User: The target is phosphatidylethanolamine-binding protein from Mesorhizobium.

Target sequence: MMFASPAFDNDAVVPRRYTCGGEDVSPPFKWQGAPEGTKSFALTCHDPDAPSGTFFHWAIFDIPSSQLQLAERLPRTETFADGTKQAVNDFGRIGYAGPCPPKGHGIHHYHFRLFALDVDHLDLDKADCRQVQVALQAHILAFTEIVGCFQR

Starting binder: MEKIDLSDKKERKKFKKKVKKILKEEFGIDVKNYKKLPPRGYEEDGKLLYPIIPPIEVKHKGKTVEVFPFEDVDDDSYILLIDDGKKVKSLKIK

Here is the predicted structure of the unmutated complex.
Amino acid sequence: MMFASPAFDNDAVVPRRYTCGGEDVSPPFKWQGAPEGTKSFALTCHDPDAPSGTFFHWAIFDIPSSQLQLAERLPRTETFADGTKQAVNDFGRIGYAGPCPPKGHGIHHYHFRLFALDVDHLDLDKADCRQVQVALQAHILAFTEIVGCFQR
Amino acid sequence: MEKIDLSDKKERKKFKKKVKKILKEEFGIDVKNYKKLPPRGYEEDGKLLYPIIPPIEVKHKGKTVEVFPFEDVDDDSYILLIDDGKKVKSLKIK
């Protein structure tokens, strides 16, 4: 399964536009080659380097299997017209919050993970990112990631 | 307050001691037994507060008190936010 961002390469710096230092909007993503039997996608973003513990920036899920991309600057809404959903991130808001590591803490690694799932939805309402991560575990057909780097 | 090198274990310890001192002196909270909480940031009126050490839960006078040491993303200051279940108080760490 191929997973990429038009905005940055794996292990590259996340452009400031997608961080707390810029517009703080979600990055664009594209994927292809999901396993046979894929019924939905989920995408998560987490920072394992955060000083307070692993920090979840985003979880977007119930993405229809016919959808193979996400545009940048997604609205911060719980439910999209196509059934796609977003969780509450660790800043307490629905949707994406960009990299915002403490100044001088060094480079943080932001793991954008795409999951191909064998169910069409996770049956979650008003979920946080950790609840999404738990719910998707039993349904993973494949996952892949790209890692963005950022420091302040 | 001066910038903290959060990758340095000694600086993290020093900051934690400073937080405990503030809790005792300003709020009368004695941090001896506490539970670590999952990280949580805070956003209000365009102000973004980033968690810099694990937040904690402390029992104080029969209440559960949550304590969040934050960095203000915009001005590099440090803020202590205290939530006792009824009221949220905050102060800048000097």

Model: Every structure and every effect on binding here is a computed prediction, not a measurement.

User: The first step puts glutamine in place of binder Glu71, whose contacts are unknown because the starting design has no reliable pose. What does this do to predicted affinity?

Model: Raises it. Gln71, on a strand, grazes target Pro102. Removing a negative charge may help the binder settle there. This becomes the reference, the best design so far and the base for further replacements.

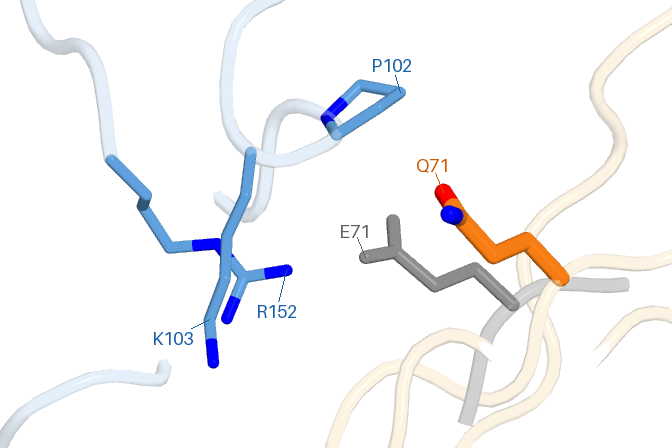
Glutamine in place of Glu71 near target Pro102, Lys103 and Arg152, with the old side chain gray, the new orange and target residues blue. The close-ups each come from a single predicted structure, whose polar contacts are dashed; the text goes by what most predictions agree on, which may be fewer bonds.

User: Next is isoleucine in place of binder Pro51, a strand residue that rests against target Ser52 and Phe55 and hydrogen-bonds to Ser52 through its backbone. Is predicted binding preserved, improved or reduced?

Model: Sharply reduced, with no dependable pose. Isoleucine is also nonpolar, so proline's rigid ring may be what matters.

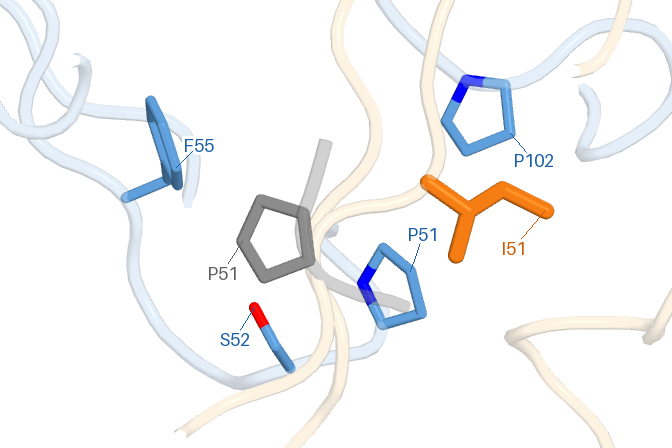
Isoleucine in place of binder Pro51, overlaid on the reference pose by target Pro51, Ser52, Phe55 and Pro102.

User: Judge leucine in place of binder Glu43, a strand residue salt-bridged to target Arg93. Does predicted binding drop?

Model: Yes, and the pose becomes uncertain. Leucine cannot pair with arginine's positive charge, which likely explains the loss.

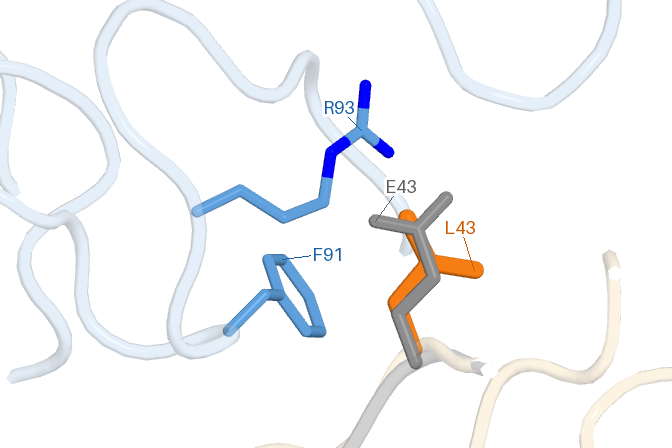
Leucine in place of Glu43, with target Phe91 and Arg93.

User: Take leucine in place of binder Lys24, proline in place of Ile52 and aspartate in place of Glu66. Only Ile52, in a loop, reaches the target, brushing its Pro51 and Ser52. Tell me whether predicted affinity is gained or lost.

Model: It is lost, along with a clear pose. A second consecutive proline might strain the binder's loop, but no single replacement can be blamed.

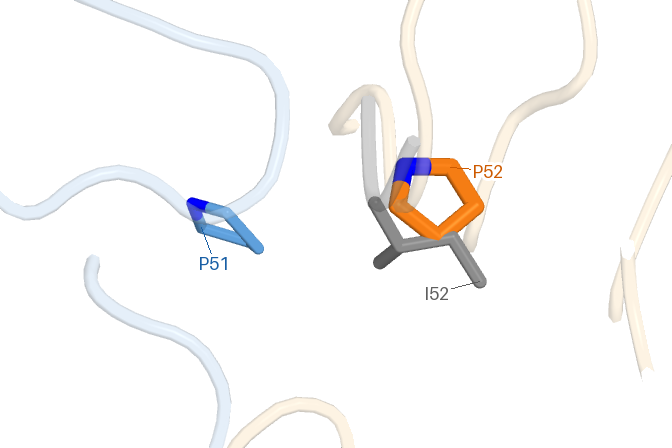
Proline in place of Ile52, beside target Pro51.

User: What does aspartate in place of binder Lys3, a loop residue lying against target Lys103, do to predicted affinity?

Model: Nothing meaningful. Asp3 makes no lasting contact despite its complementary charge, so this position seems to contribute little. The reference keeps lysine.

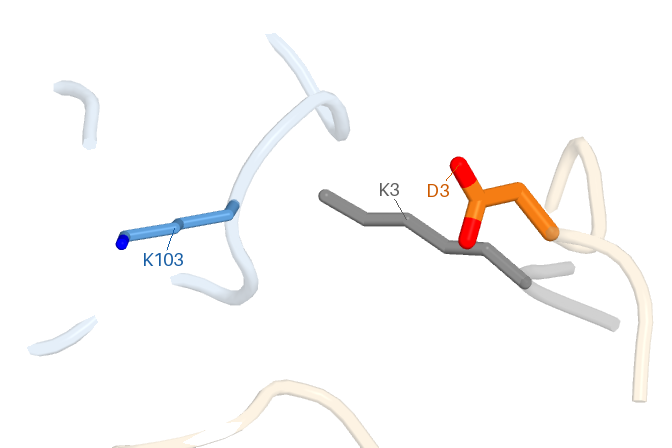
Aspartate in place of Lys3, with target Lys103.

User: Binder Leu81 sits on a strand without consistently touching the target. With isoleucine in its place, is predicted binding preserved, improved or reduced?

Model: Reduced, leaving the binder's placement unclear. Contacts don't explain this; branching nearer the backbone might disturb the binder's own packing.

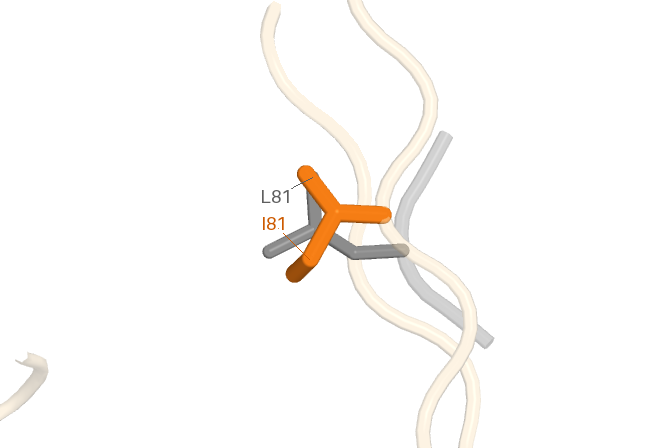
Isoleucine in place of Leu81, with no target residue close enough to show.

User: Judge asparagine in place of binder Arg40, glutamate in place of Tyr50 and isoleucine in place of Pro51. Arg40 skims target Phe55 and Asp90; Tyr50 lies against target Pro51, Phe55, Phe91 and Pro102; binder Pro51 meets target Ser52 and Phe55. Does predicted binding drop?

Model: Yes, steeply, and no trustworthy pose remains. Isoleucine at 51 does that alone, so the other two cannot be judged, though glutamate seems ill suited to such nonpolar neighbors.

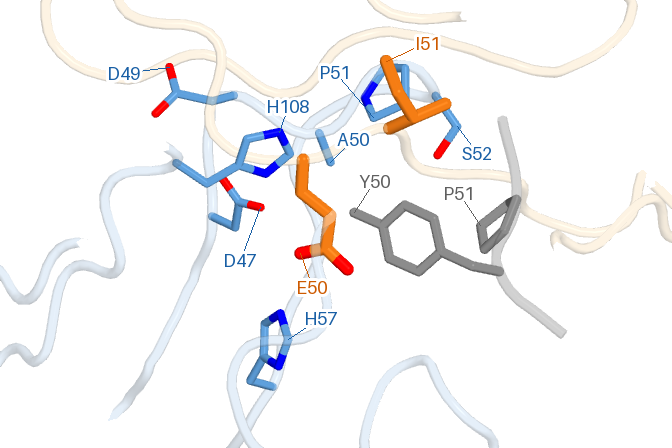
Glutamate and isoleucine in place of binder Tyr50 and Pro51, overlaid on the reference pose near target Asp49, Pro51, Ser52 and His57.

User: Tell me whether tyrosine in place of binder Pro51, against target Ser52 and Phe55, gains or loses predicted affinity.

Model: It loses a great deal, and the pose is unresolved. An aromatic ring might stack on Phe55, but it is bulkier and cannot lock the backbone as proline does.

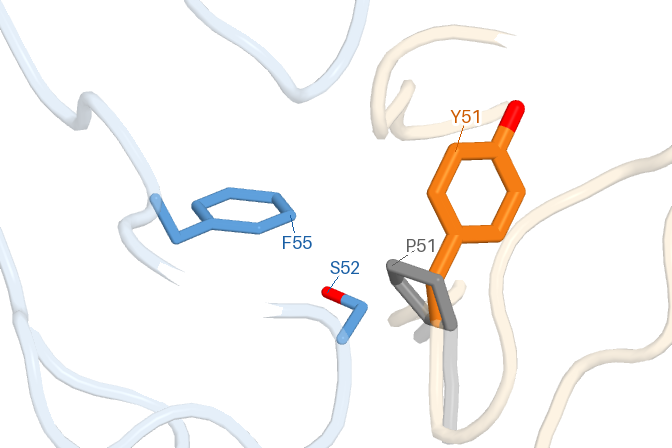
Tyrosine in place of binder Pro51, with target Ser52 and Phe55.

User: What does serine in place of that same proline do to predicted affinity?

Model: Lowers it greatly, again without a credible pose. Small, branched and aromatic side chains all fare badly, pointing to proline's particular shape and stiffness rather than size alone.

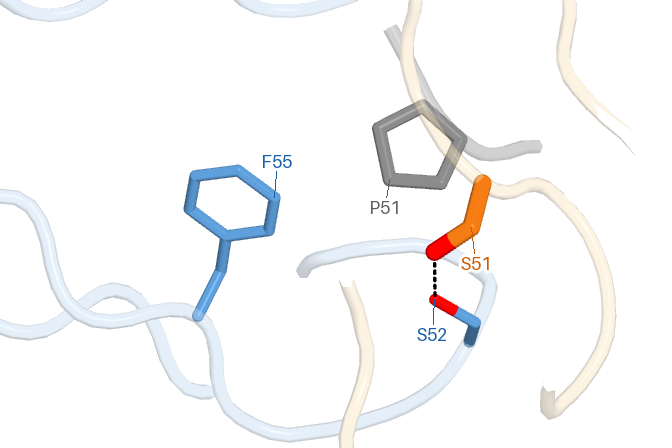
Serine in place of binder Pro51, with target Ser52 and Phe55.

User: Binder Tyr42, on a strand, just reaches target Phe91. With phenylalanine in its place, is predicted binding preserved, improved or reduced?

Model: Preserved. Phe42 makes the same light contact, so the hydroxyl appears dispensable. The reference is unchanged.

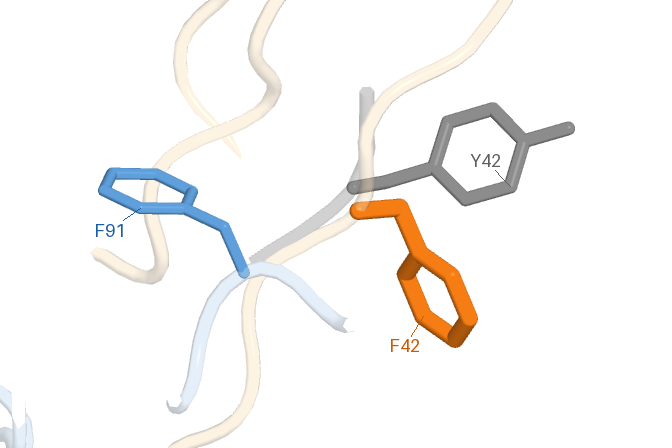
Phenylalanine in place of Tyr42, with target Phe91.

User: Judge lysine in place of binder Arg40, the loop residue skimming target Phe55 and Asp90. Does predicted binding drop?

Model: No, it holds steady. Lysine keeps the positive charge and both faint contacts, which seems sufficient. The reference retains arginine.

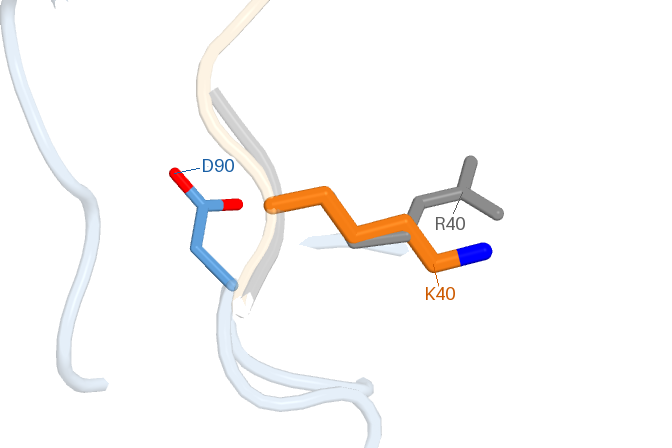
Lysine in place of Arg40, with target Asp90.

User: Now try tyrosine in place of binder Arg12, phenylalanine in place of Leu48 and valine in place of Ile52. Arg12, on a helix, has no regular target contact; Leu48, on a strand, leans on target Phe91; Ile52 brushes target Pro51 and Ser52. Tell me whether predicted affinity is gained or lost.

Model: It is gained, and all three enter the reference. Tyr12 grazes target Pro51, Phe48 spans target Cys20, Phe91 and Cys100, and Val52 sits against target Pro102. Binder Gln71 also settles onto Pro102 and binder Asp76 forms a salt bridge with target Arg152, while binder Leu6 leaves target Pro51. Broader nonpolar contact plausibly helps, but the credit cannot be divided.

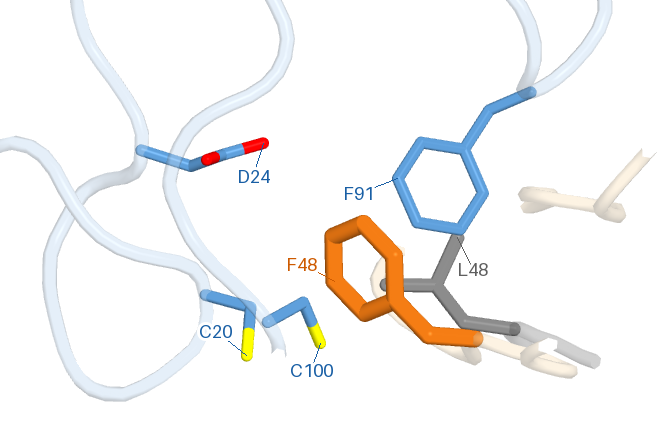
Phenylalanine in place of Leu48, with target Cys20, Asp24, Phe91 and Cys100.

User: Consider arginine in place of binder Tyr42, serine in place of Glu44 and alanine in place of Pro54. Tyr42 just reaches target Phe91, Glu44 has no persistent contact, and Pro54, in a loop, rests on target Ser52. What happens to predicted affinity?

Model: It falls far, with no convincing pose. Losing the aromatic ring or loosening the loop could be responsible; neither is tested alone.

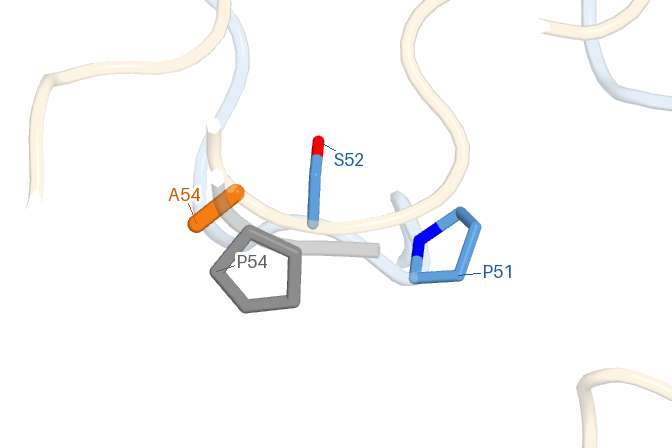
Alanine in place of Pro54, with target Pro51 and Ser52.

User: Binder Tyr50, on a strand, now touches target Pro51, Phe55, Phe91, Cys100 and Pro102. With tryptophan in its place, is predicted binding preserved, improved or reduced?

Model: Greatly reduced, and the binder has no well-defined position. The double ring is probably too large for this enclosed spot.

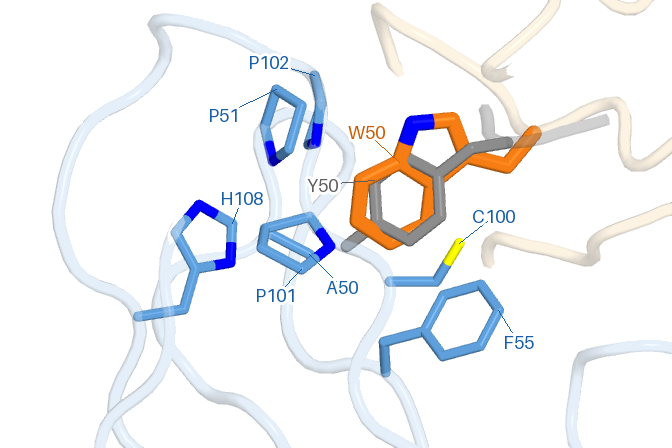
Tryptophan in place of Tyr50, among target Pro51, Phe55, Cys100 and Pro102.

User: Judge leucine in place of binder Pro39, aspartate in place of Glu43 and proline in place of Tyr50. Pro39, in a loop, covers target Ser52, Gly53 and Phe55; Glu43 touches target Phe91 and pairs with Arg93; Tyr50 occupies that enclosed spot. Does predicted binding drop?

Model: Yes, heavily, and the pose is in doubt. Leucine may fit poorly, aspartate may fall short of Arg93, and proline may disrupt the strand, but their effects are inseparable here.

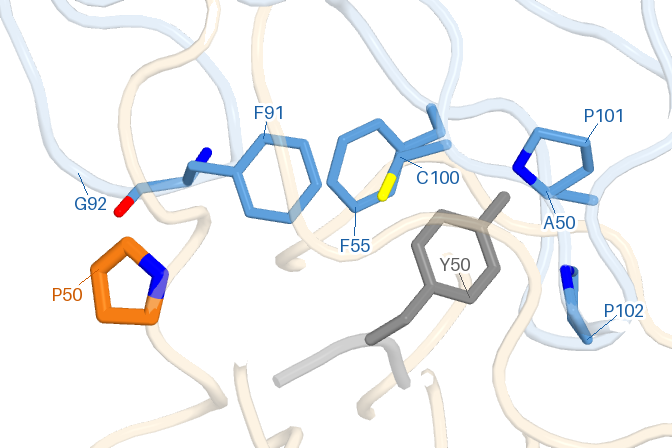
Proline in place of Tyr50, overlaid on the reference pose near target Phe55, Phe91, Cys100 and Pro102.

User: Tell me whether valine in place of binder Tyr50, with those same neighbors, gains or loses predicted affinity.

Model: It gains a great deal and becomes the reference. Val50 keeps target Phe91, Cys100 and Pro102 but gives up Pro51 and Phe55. Binder Ser7, Tyr12 and Gln71 now nestle against target His105, Pro51 and Lys103, respectively. Binder Pro51 loses its hydrogen bond to target Ser52, and binder Val73 leaves target Cys100. A compact, strand-friendly side chain probably relieves crowding and lets the binder seat better.

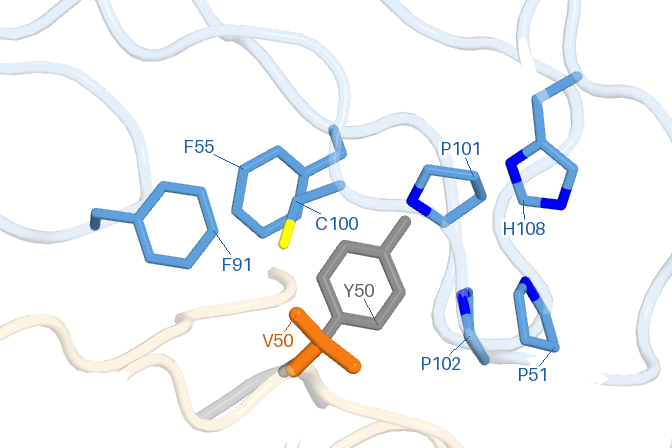
Valine in place of Tyr50, with target Phe55, Phe91, Cys100 and Pro102.

User: Which design is best overall, and what does this target want?

Model: The best carries Tyr12, Phe48, Val50, Val52 and Gln71, with a confidently modelled interface and far better predicted binding than the start.

Final binder: MEKIDLSDKKEYKKFKKKVKKILKEEFGIDVKNYKKLPPRGYEEDGKFLVPVIPPIEVKHKGKTVEVFPFQDVDDDSYILLIDDGKKVKSLKIK

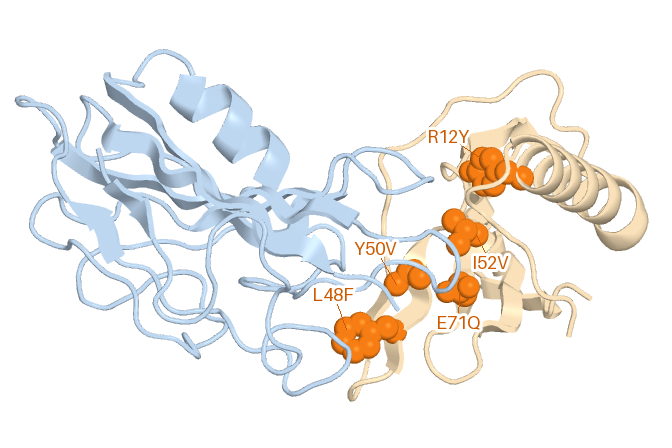
The final complex, with the target pale blue, the binder pale orange and side chains that differ from the start as orange spheres.

The predictions favor nonpolar cover for the target's loops around Phe91, Cys100 and Pro102, with compact valine at binder position 50. Phe48 and Val52 flank it, and Tyr12 hydrogen-bonds to the backbone of target Pro51, though these three are supported only as a group. Binder position 51 wants proline against target Ser52 and Phe55, where binder Pro39 also lies.

Among polar contacts, they favor glutamate at binder 43 for target Arg93, and neutral glutamine at 71, which hydrogen-bonds to the backbone of target Lys103. Binder Asp76 pairs with target Lys103 and Arg152, but is never varied. Binder positions 3, 40 and 42 tolerate aspartate, lysine and phenylalanine, respectively.

The predictions argue against bulk at binder 50, replacing its Pro51, removing the charge at 43, and assuming that a residue off the interface, such as Leu81, is free to change.